Substitutions in a nanobody against a TetR family regulator

The target was a TetR family transcriptional regulator from Eubacteriales: MPEQLFYELDIDKRNRIIDAGLREFAEQSYNEASTNRIVKAAGIGKGSLFKYFKNKEDFYFYVLDSLIADLVEDVKDDISSLKGDIFDIIIGYAEIEFNWHMNNPDKYKLMKRAFIEDNSVMFQKTMDRYREAGNLMYYNLLKDADTVRLKPANDKLINVLKWIIEGYNNDFNKKIDAFADIDDMKKMYIKELKEYMEIIKKGIYK

The starting nanobody, numbered sequentially along its chain, was: DVQLVESGGGLVQPGGSLRLSCAASESFFIFFEIAWYRQGPGEQRELVAVIAFFGSVVYADSVKGRFTISRDNAKNMVYLLMSNLRPEDTAVYYCNRDHRGPWGQGTQVTVSS

Predicted complex (target, then binder):
């Protein structure tokens, strides 16, 4: 959590500091990320970062919080327009998020490093920090899903869907470099996700 | 932008308490940093408190130990519990998302004997 002094900076300076952090943490592991490179890129003096943030970990999580807020701000209206059953909504959400990642490659690089890759100390702290937010996001996404043919979602179903989507995204991430065309990559991503969701859909009776 | 509505202001004696409320109409409210500001007569708007989604908080030095900011993510609400109120706390209080978006009408707090 930033100190009061950070919130007293003008918005442009705050954004430069956040963006400098985003780029450094996207390019480096947490342990290798350099606060000296961050302050240089942000155009602030050495030591000024720690006037705003208690330590590197507090700054890292503020950058991640800001990254998630940016994603949500950019996509919330599209998400609110999604309709259909739980699987229609999940597939629609996946497409919206895919497009956001492709239009925001630096932000996607940090998202992938923070939420998809590796079992470092920071990964577990990251999962613990965002677990409740993830659960509420899925709940809010699915609470108005059409239930004509499917029972309403519950906590167990939400967790199962999250685990499958997380694993699918991790597996698909290994294939990204094999695609020459972003449109072909998107088509394959959505096609295979639909196939996995169809398997699950056949197992859920009302 | 999220529409935020402030409420809970009123007249209170020095040393008294009030709880202000900030309500959002938008379901993704929980992902945003929310802050309370205040503006006294003839003064600039100043930061009072900030709360992140995860409950981390920052207070202005003038209110530390007297004010408590909290959030109820299920209800899309942020609260400012003001205790041991002083005449200098008299202001219109505003809530705002990430220091952005349109300012609401605010809620008046008046501390007088």
């Amino acid at each position: 959590m930033p100190e009061q002094l950070f919130y007293e900076l003008d918005i442009d300076k705050r954004n430069r500091i956040i963006d400098a952090g985003l780029r450094e943490f996207a390019e480096q592991s947490y342990n290798e990320a350099s606060t000296n490179r961050i302050v240089k890129a942000a155009g602030i003096g050495k030591g000024s970062l720690f006037k705003y943030f208690k330590n590197k970990e507090d700054f890292y999580f503020y950058v991640l919080d800001s990254l998630i807020a940016d994603l949500v701000e950019d996509v919330k209206d599209d998400i609110s327009s999604l309709k259909g059953d739980i699987f229609d909504i999940i597939i629609g959400y996946a497409e919206i998020e895919f497009n956001w990642h492709m239009n925001n490659p630096d932000k996607y690089k940090l998202m992938k490093r923070a939420f998809i890759e590796d079992n470092s100390v920071m990964f577990q702290k990251t999962m613990d920090r965002y677990r409740e937010a993830g659960n509420l996001m899925y709940y809010n996404l699915l609470k108005d899903a059409d239930t004509v043919r499917l029972k309403p979602a519950n906590d167990k179903l939400i967790n199962v869907l999250k685990w499958i989507i997380e694993g699918y995204n991790n597996d698909f991430n290994k294939k990204i470099d094999a695609f020459a065309d972003i449109d072909d990559m998107k088509k394959m991503y959505i096609k295979e996700l639909k196939e996995y969701m169809e398997i699950i859909k056949k197992g859920i009776y009302k | 932008d999220v529409q935020l509505v402030e409420s809970g202001g009123g007249l209170v004696q020095p040393g008294g308490s009030l709880r202000l409320s900030c309500a959002a109409s938008e379901s993704f409210f929980i992902f945003f940093e929310i802050a309370w500001y205040r503006q006294g007569p003839g003064e600039q708007r100043e930061l009072v408190a900030v709360i992140a989604f995860f409950g981390s908080v920052v207070y202005a030095d003038s209110v530390k130990g007297r004010f408590t900011i909290s959030r109820d993510n299920a209800k899309n609400m942020v609260y400012l519990l003001m205790s041991n109120l002083r005449p200098e706390d008299t202001a219109v209080y505003y809530c705002n998302r990430d220091h952005r978006g349109p300012w609401g009408q605010g809620t008046q707090v008046t501390v007088s004997s």

All structures and outcomes here were computed, and none was checked by experiment.

The first mutant had tryptophan in place of the binder's Glu33, in CDR1, and scored far below the starting design. The glutamate had packed against the target's Tyr7 and Tyr62 and hydrogen-bonded to both. With tryptophan, no reliable complex could be modelled, perhaps because a bulky ring cannot replace a carboxylate that accepts bonds from tyrosine hydroxyls.

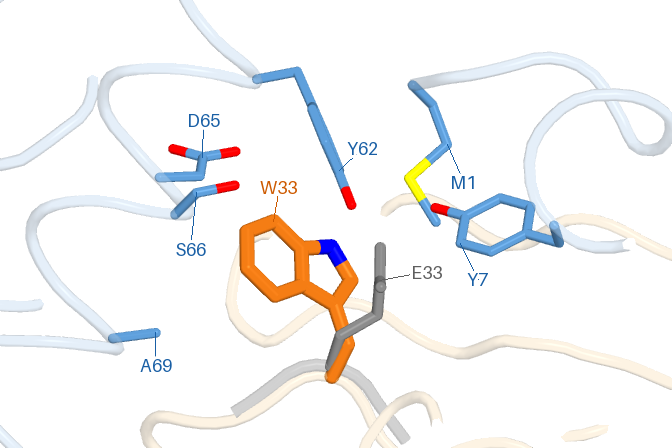
Tryptophan in place of Glu33 near the target's Tyr7 and Tyr62, with the old side chain gray, the new one orange and target residues blue. These views use one predicted model apiece and draw its polar contacts as dashes; the discussion ignores those that don't recur across predictions.

Tyrosine in place of Phe31 in CDR1, with leucine in place of Val57 and isoleucine in place of Val58 in CDR2, left predicted affinity about the same. Tyr31 gave up the target's Ile68 and Ala133 but hydrogen-bonded to Asn140 and the backbone of Leu136 and Met137, possibly an even trade. Position 57 still only grazed the target's Met1, and Ile58 exchanged Met1 for Glu3.

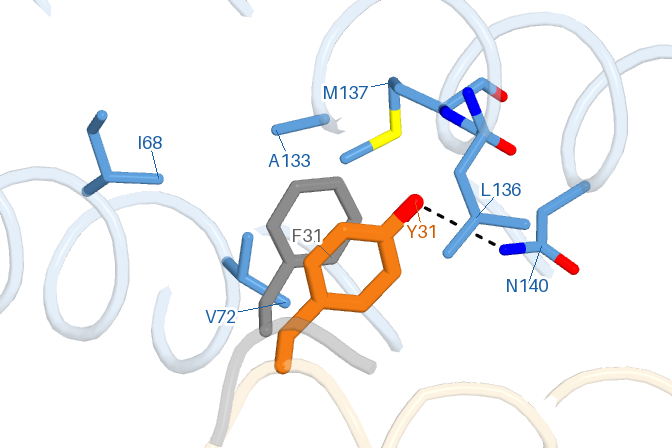
Tyrosine in place of Phe31, with the target's Ile68, Val72, Ala133, Leu136, Met137 and Asn140.

The next mutant combined phenylalanine in place of Ile30 in CDR1, asparagine in place of Glu33 and leucine in place of Val57. It was inferior by the score. Phe30 added the target's Ala133 to an existing contact with Leu136, and Leu57 had no stable partner. The shorter, neutral Asn33 lost both hydrogen bonds to the target's tyrosines, which was the likeliest cost, despite a few new contacts elsewhere.

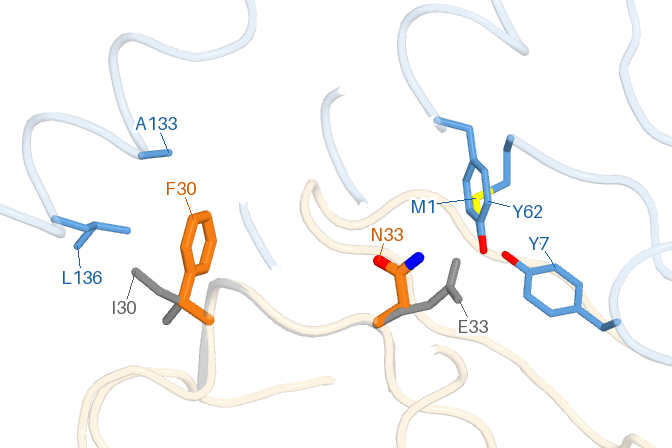
Asparagine in place of Glu33 and phenylalanine in place of Ile30, with the target's Tyr7, Tyr62, Ala133 and Leu136.

Threonine in place of Ser56, in CDR2, was predicted to be harmless. Both small hydroxyl side chains rested on the target's Met1. The extra methyl group found no new partner, and the binder's Val50 lost its own contact with Met1.

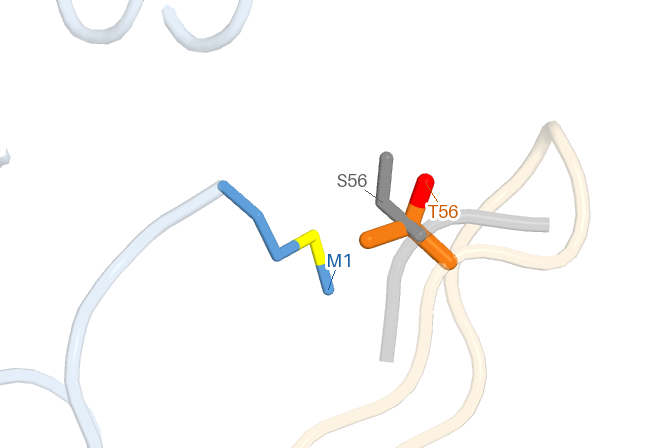
Threonine in place of Ser56, beside the target's Met1.

With histidine in place of Phe32 in CDR1, lysine in place of Glu33 and alanine in place of His99 in CDR3, predicted affinity fell sharply, and no dependable binding position emerged. Phe32 had covered the target's Ala69, Val72 and Glu73, and His99 had lain against Arg14. The effects could not be separated, but lysine, like the other replacements for Glu33, lacked the carboxylate that had held the two tyrosines.

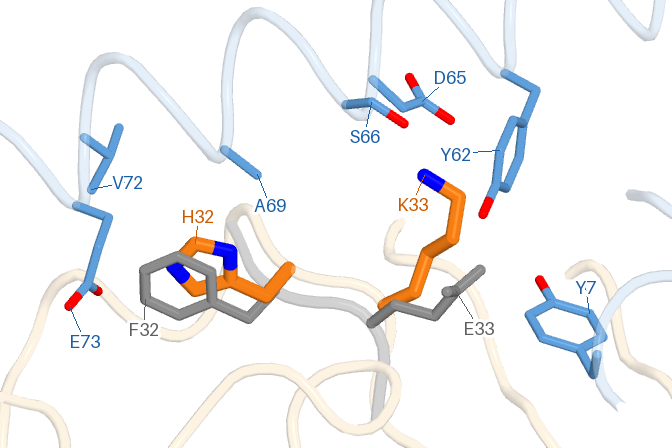
Lysine in place of Glu33 and histidine in place of Phe32, with the target's Tyr7, Tyr62, Ala69, Val72 and Glu73.

Tested alone, isoleucine in place of Val58 scored level with the starting design, which remained the best design so far. It kept valine's contacts with the target's Met1, Gln4 and Tyr7 and also reached Glu3. This patch near the target's N-terminus seemed to accept a larger side chain without rewarding it.

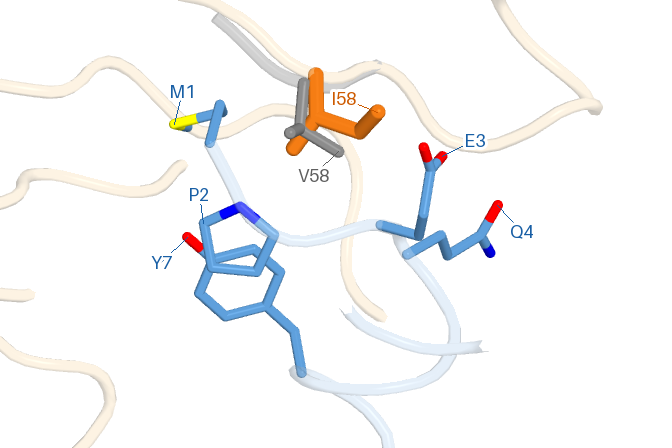
Isoleucine in place of Val58, with the target's Met1, Glu3, Gln4 and Tyr7.

A mutant with histidine in place of Ile30 and glutamate in place of Ser56 scored above the starting design. His30 lay against the target's Leu136, as isoleucine had. Glu56 kept Met1 and formed a salt bridge with the target's Arg129, although it also came near the negative Asp65. That bridge, unavailable to serine or threonine, was a plausible source of the gain, but neither substitution was tested alone. Both were carried forward.

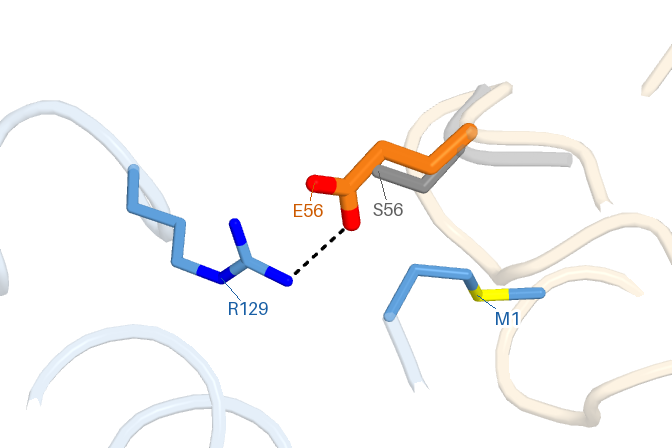
Glutamate in place of Ser56, with the target's Met1 and Arg129.

Predicted affinity rose with asparagine in place of Ala52, in CDR2, and this mutant became the best design so far. Both residues packed against the target's Met1. Some distance away, an unfavorable approach between the binder's Glu26 and the target's Glu73 disappeared, but the contacts gave no clear explanation for the gain.

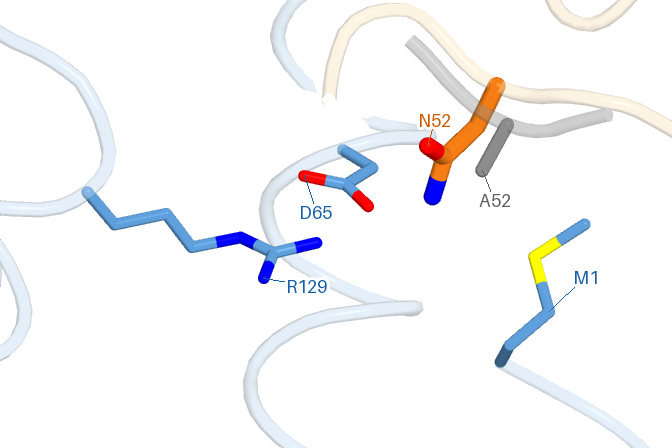
Asparagine in place of Ala52, with the target's Met1, Asp65 and Arg129.

Aspartate in place of Ser27 in CDR1, together with tyrosine in place of Asn52, was predicted to be very harmful. Asp27 formed a salt bridge with the target's Lys143, replacing a hydrogen bond, but lost a backbone bond to Asn140. Tyr52 spread from Met1 to Pro2, Tyr7 and Tyr62 and hydrogen-bonded to Tyr7. Meanwhile the binder's Val50 lost Met1 and His30 lost a bond to Asn140, so the large ring may have unsettled the fit even as it added contacts.

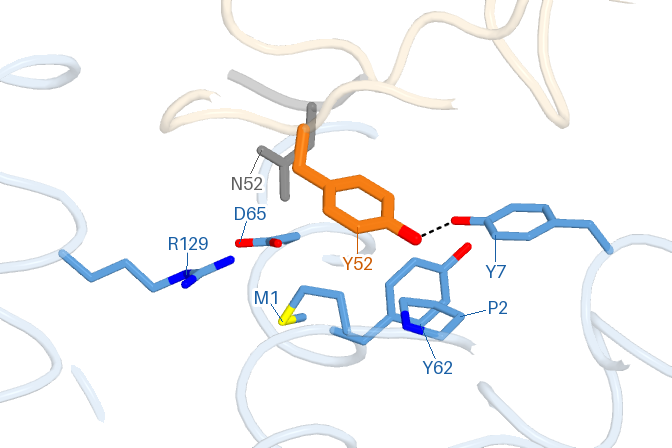
Tyrosine in place of Asn52, with the target's Met1, Pro2, Tyr7 and Tyr62.

Tyrosine in place of His30 and aspartate in place of His99 made little difference to the score. Tyr30 kept histidine's contacts with the target's Leu136 and Asn140 and added a hydrogen bond to the Met137 backbone. Asp99 left the target's Tyr7, but the binder's neighboring Asp98 took over that contact and paired with Arg14, which may have compensated. Neither substitution was kept.

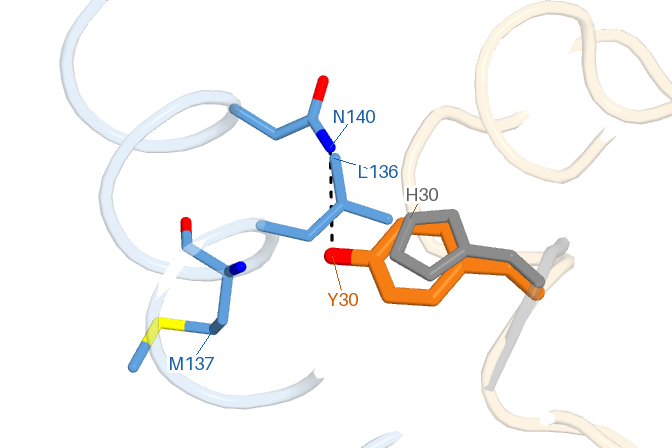
Tyrosine in place of His30, with the target's Leu136, Met137 and Asn140.

Serine in place of Val57 was predicted to be harmless and was not retained. Either residue only brushed the target's Met1, so the choice between a nonpolar and a polar side chain probably mattered little here.

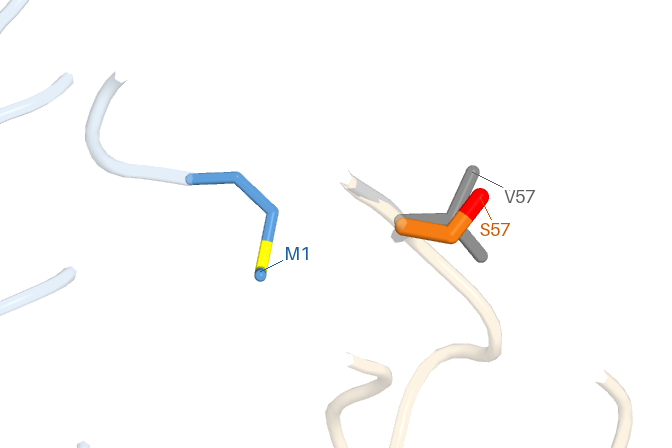
Serine in place of Val57, near the target's Met1.

With leucine in place of Phe53, in CDR2, predicted affinity held steady. The phenyl ring had rested on the target's Glu132 and Ala133, whereas leucine lay against Asp65. An aromatic ring was apparently unnecessary here, though the best design so far kept it.

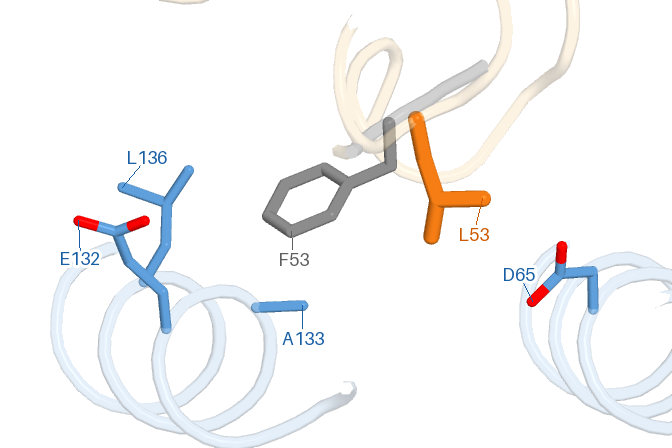
Leucine in place of Phe53, with the target's Asp65, Glu132 and Ala133.

Two CDR2 substitutions, tryptophan in place of Val50 and leucine in place of Tyr59, scored far below the best design so far. Position 59 hardly met the target's Gln4 in either form. Trp50 kept valine's contacts with the target's Met1 and Tyr7, reached Tyr62 and hydrogen-bonded to Tyr7, while the binder's Glu33 lost Tyr7 altogether. The large indole seemed to have displaced a more valuable interaction.

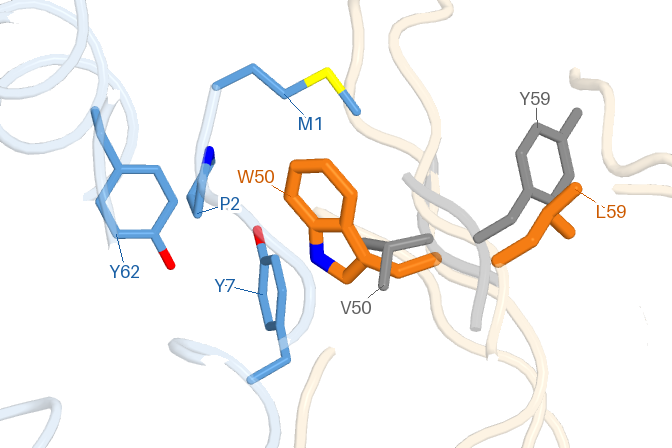
Tryptophan in place of Val50 and leucine in place of Tyr59, with the target's Met1, Tyr7 and Tyr62.

Tyrosine in place of Phe54, in CDR2, was neither superior nor inferior by the score, and was set aside. The ring stayed on the target's Arg129 and Tyr130 and also touched Asp65, but its hydroxyl gained no hydrogen bond. The binder's Glu26 and Glu56 each came near another acidic target residue, perhaps offsetting the added packing.

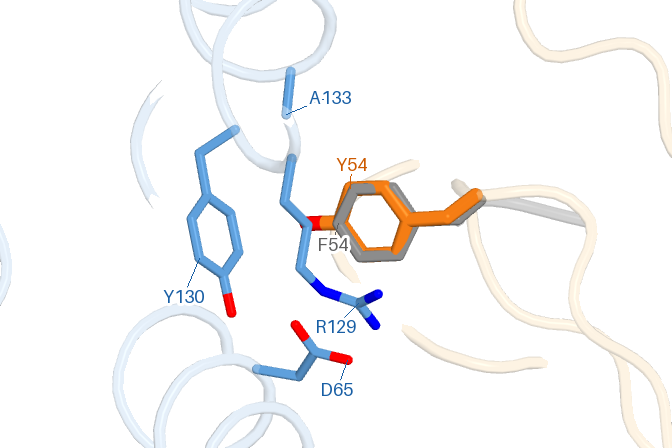
Tyrosine in place of Phe54, with the target's Asp65, Arg129 and Tyr130.

Predicted affinity fell for the mutant with threonine in place of Ser27 and proline in place of Asn52. Thr27 lost serine's hydrogen bonds to the target's Asn140 and Lys143. Pro52 still touched Met1, but the binder's Val50 no longer did, and His30 lost its bond to Asn140. The missing bonds or proline's rigid backbone could have been responsible.

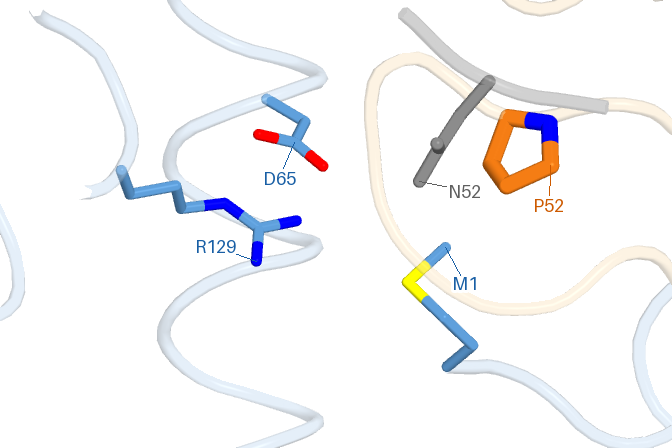
Proline in place of Asn52, with the target's Met1, Asp65 and Arg129.

Leucine in place of Phe28 in CDR1, phenylalanine in place of Tyr59 and lysine in place of Arg97 in CDR3 together scored on a par with the best design so far, and were not adopted. Leu28 lost the target's Lys76 and Asn140 but still covered the nonpolar Val72, Ile79 and Met137. Lys97 preserved the salt bridge with the target's Glu73, and Phe59 stayed marginal. Conserving hydrophobic packing and charge was apparently enough.

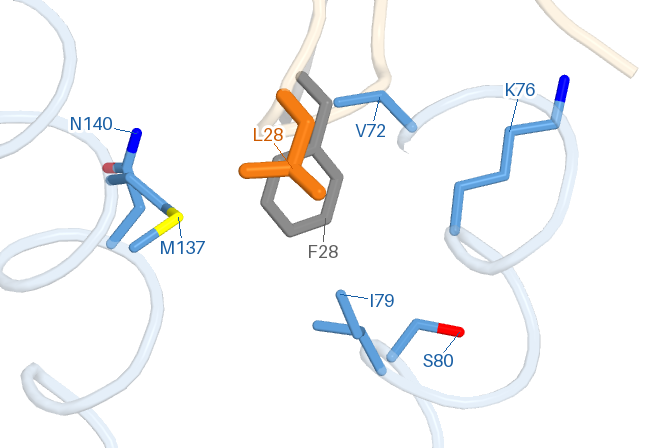
Leucine in place of Phe28, with the target's Val72, Lys76, Ile79, Met137 and Asn140.

Another mutant carried tyrosine in place of Ser27, tryptophan in place of Phe54 and threonine in place of Val58. The set was predicted to be harmless and went no further. Tyr27 kept the backbone bond to the target's Asn140 and exchanged Lys143 for Asp144. Trp54 and Thr58 kept their packing and added hydrogen bonds to the target's backbone at Arg129 and Pro2, respectively. Such bonds may only have replaced ones otherwise made with water.

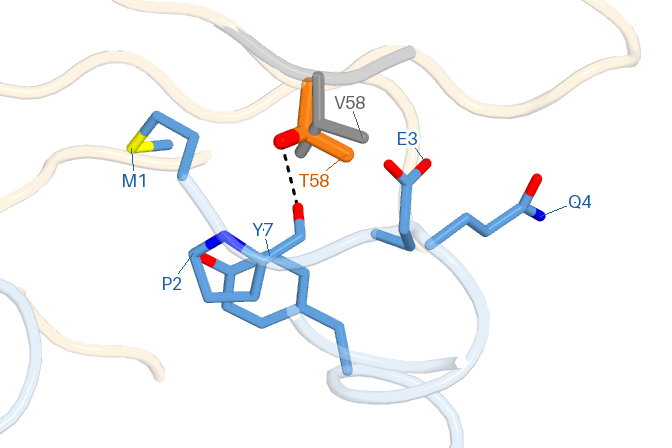
Threonine in place of Val58, with the target's Met1, Pro2, Glu3, Gln4 and Tyr7.

Leucine in place of Phe53, valine in place of Phe54 and valine in place of Asp98 in CDR3 were together predicted to be helpful, and all were kept. Leu53 moved to the target's Asp65 and Tyr130, while the smaller Val54 retained only Arg129. Asp98 had lacked a stable partner, but Val98 packed against the target's Tyr7 and hydrogen-bonded through its backbone to Arg14. The binder's His30 also traded Asn140 for Ala133 and Met137. Since Leu53 alone had been neutral, the gain probably involved one or both valines, or the combination.

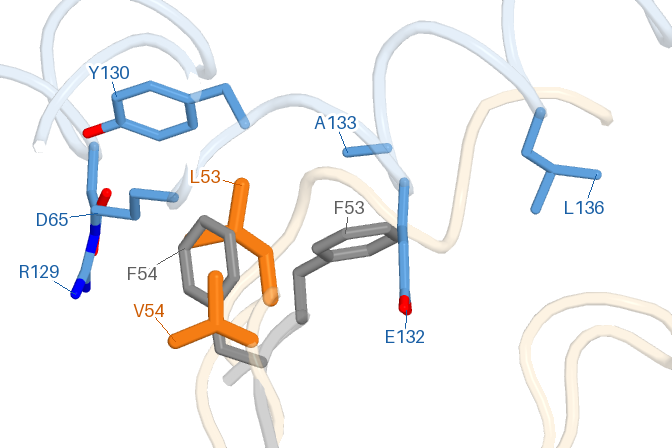
Leucine in place of Phe53 and valine in place of Phe54, with the target's Asp65, Arg129, Tyr130, Glu132 and Ala133.

This mutant was the best design overall, scoring far above the start with a confidently predicted interface. It carried His30, Asn52, Leu53, Val54, Glu56 and Val98: DVQLVESGGGLVQPGGSLRLSCAASESFFHFFEIAWYRQGPGEQRELVAVINLVGEVVYADSVKGRFTISRDNAKNMVYLLMSNLRPEDTAVYYCNRVHRGPWGQGTQVTVSS

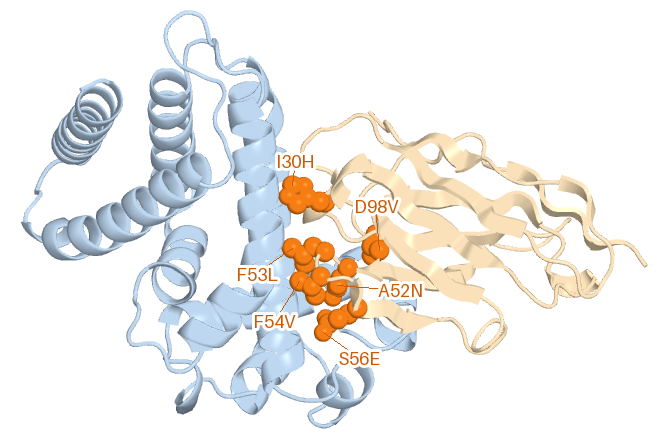
The whole final complex, with the target pale blue, the binder pale orange and the side chains that differ from the start as orange spheres.

Against this target, the predictions favored glutamate at binder position 33, bonded to the target's Tyr7 and Tyr62. They also favored hydrophobic side chains at binder positions 28, 31 and 32, covering the target's Ile68, Ala69, Val72, Ile79, Ala133 and Met137, with histidine or tyrosine at 30 against Leu136. Complementary charges accompanied this packing: the binder's Glu26 with the target's Lys76, Glu56 with Arg129, and arginine or lysine at 97 with Glu73.

Around the target's Met1 and Tyr7, the best-scoring design used modest side chains, with valine at binder positions 50, 58 and 98 and asparagine at 52. Positions 53 and 54 did not need aromatic rings, and 57 tolerated varied chemistry. The predictions argued against replacing Glu33 and, less certainly because other substitutions came along, against large rings at 50 or 52, proline at 52, and changes at 27 that lost the backbone bond to the target's Asn140. Extra contacts alone were a poor guide to predicted affinity, especially when they came at the expense of existing ones.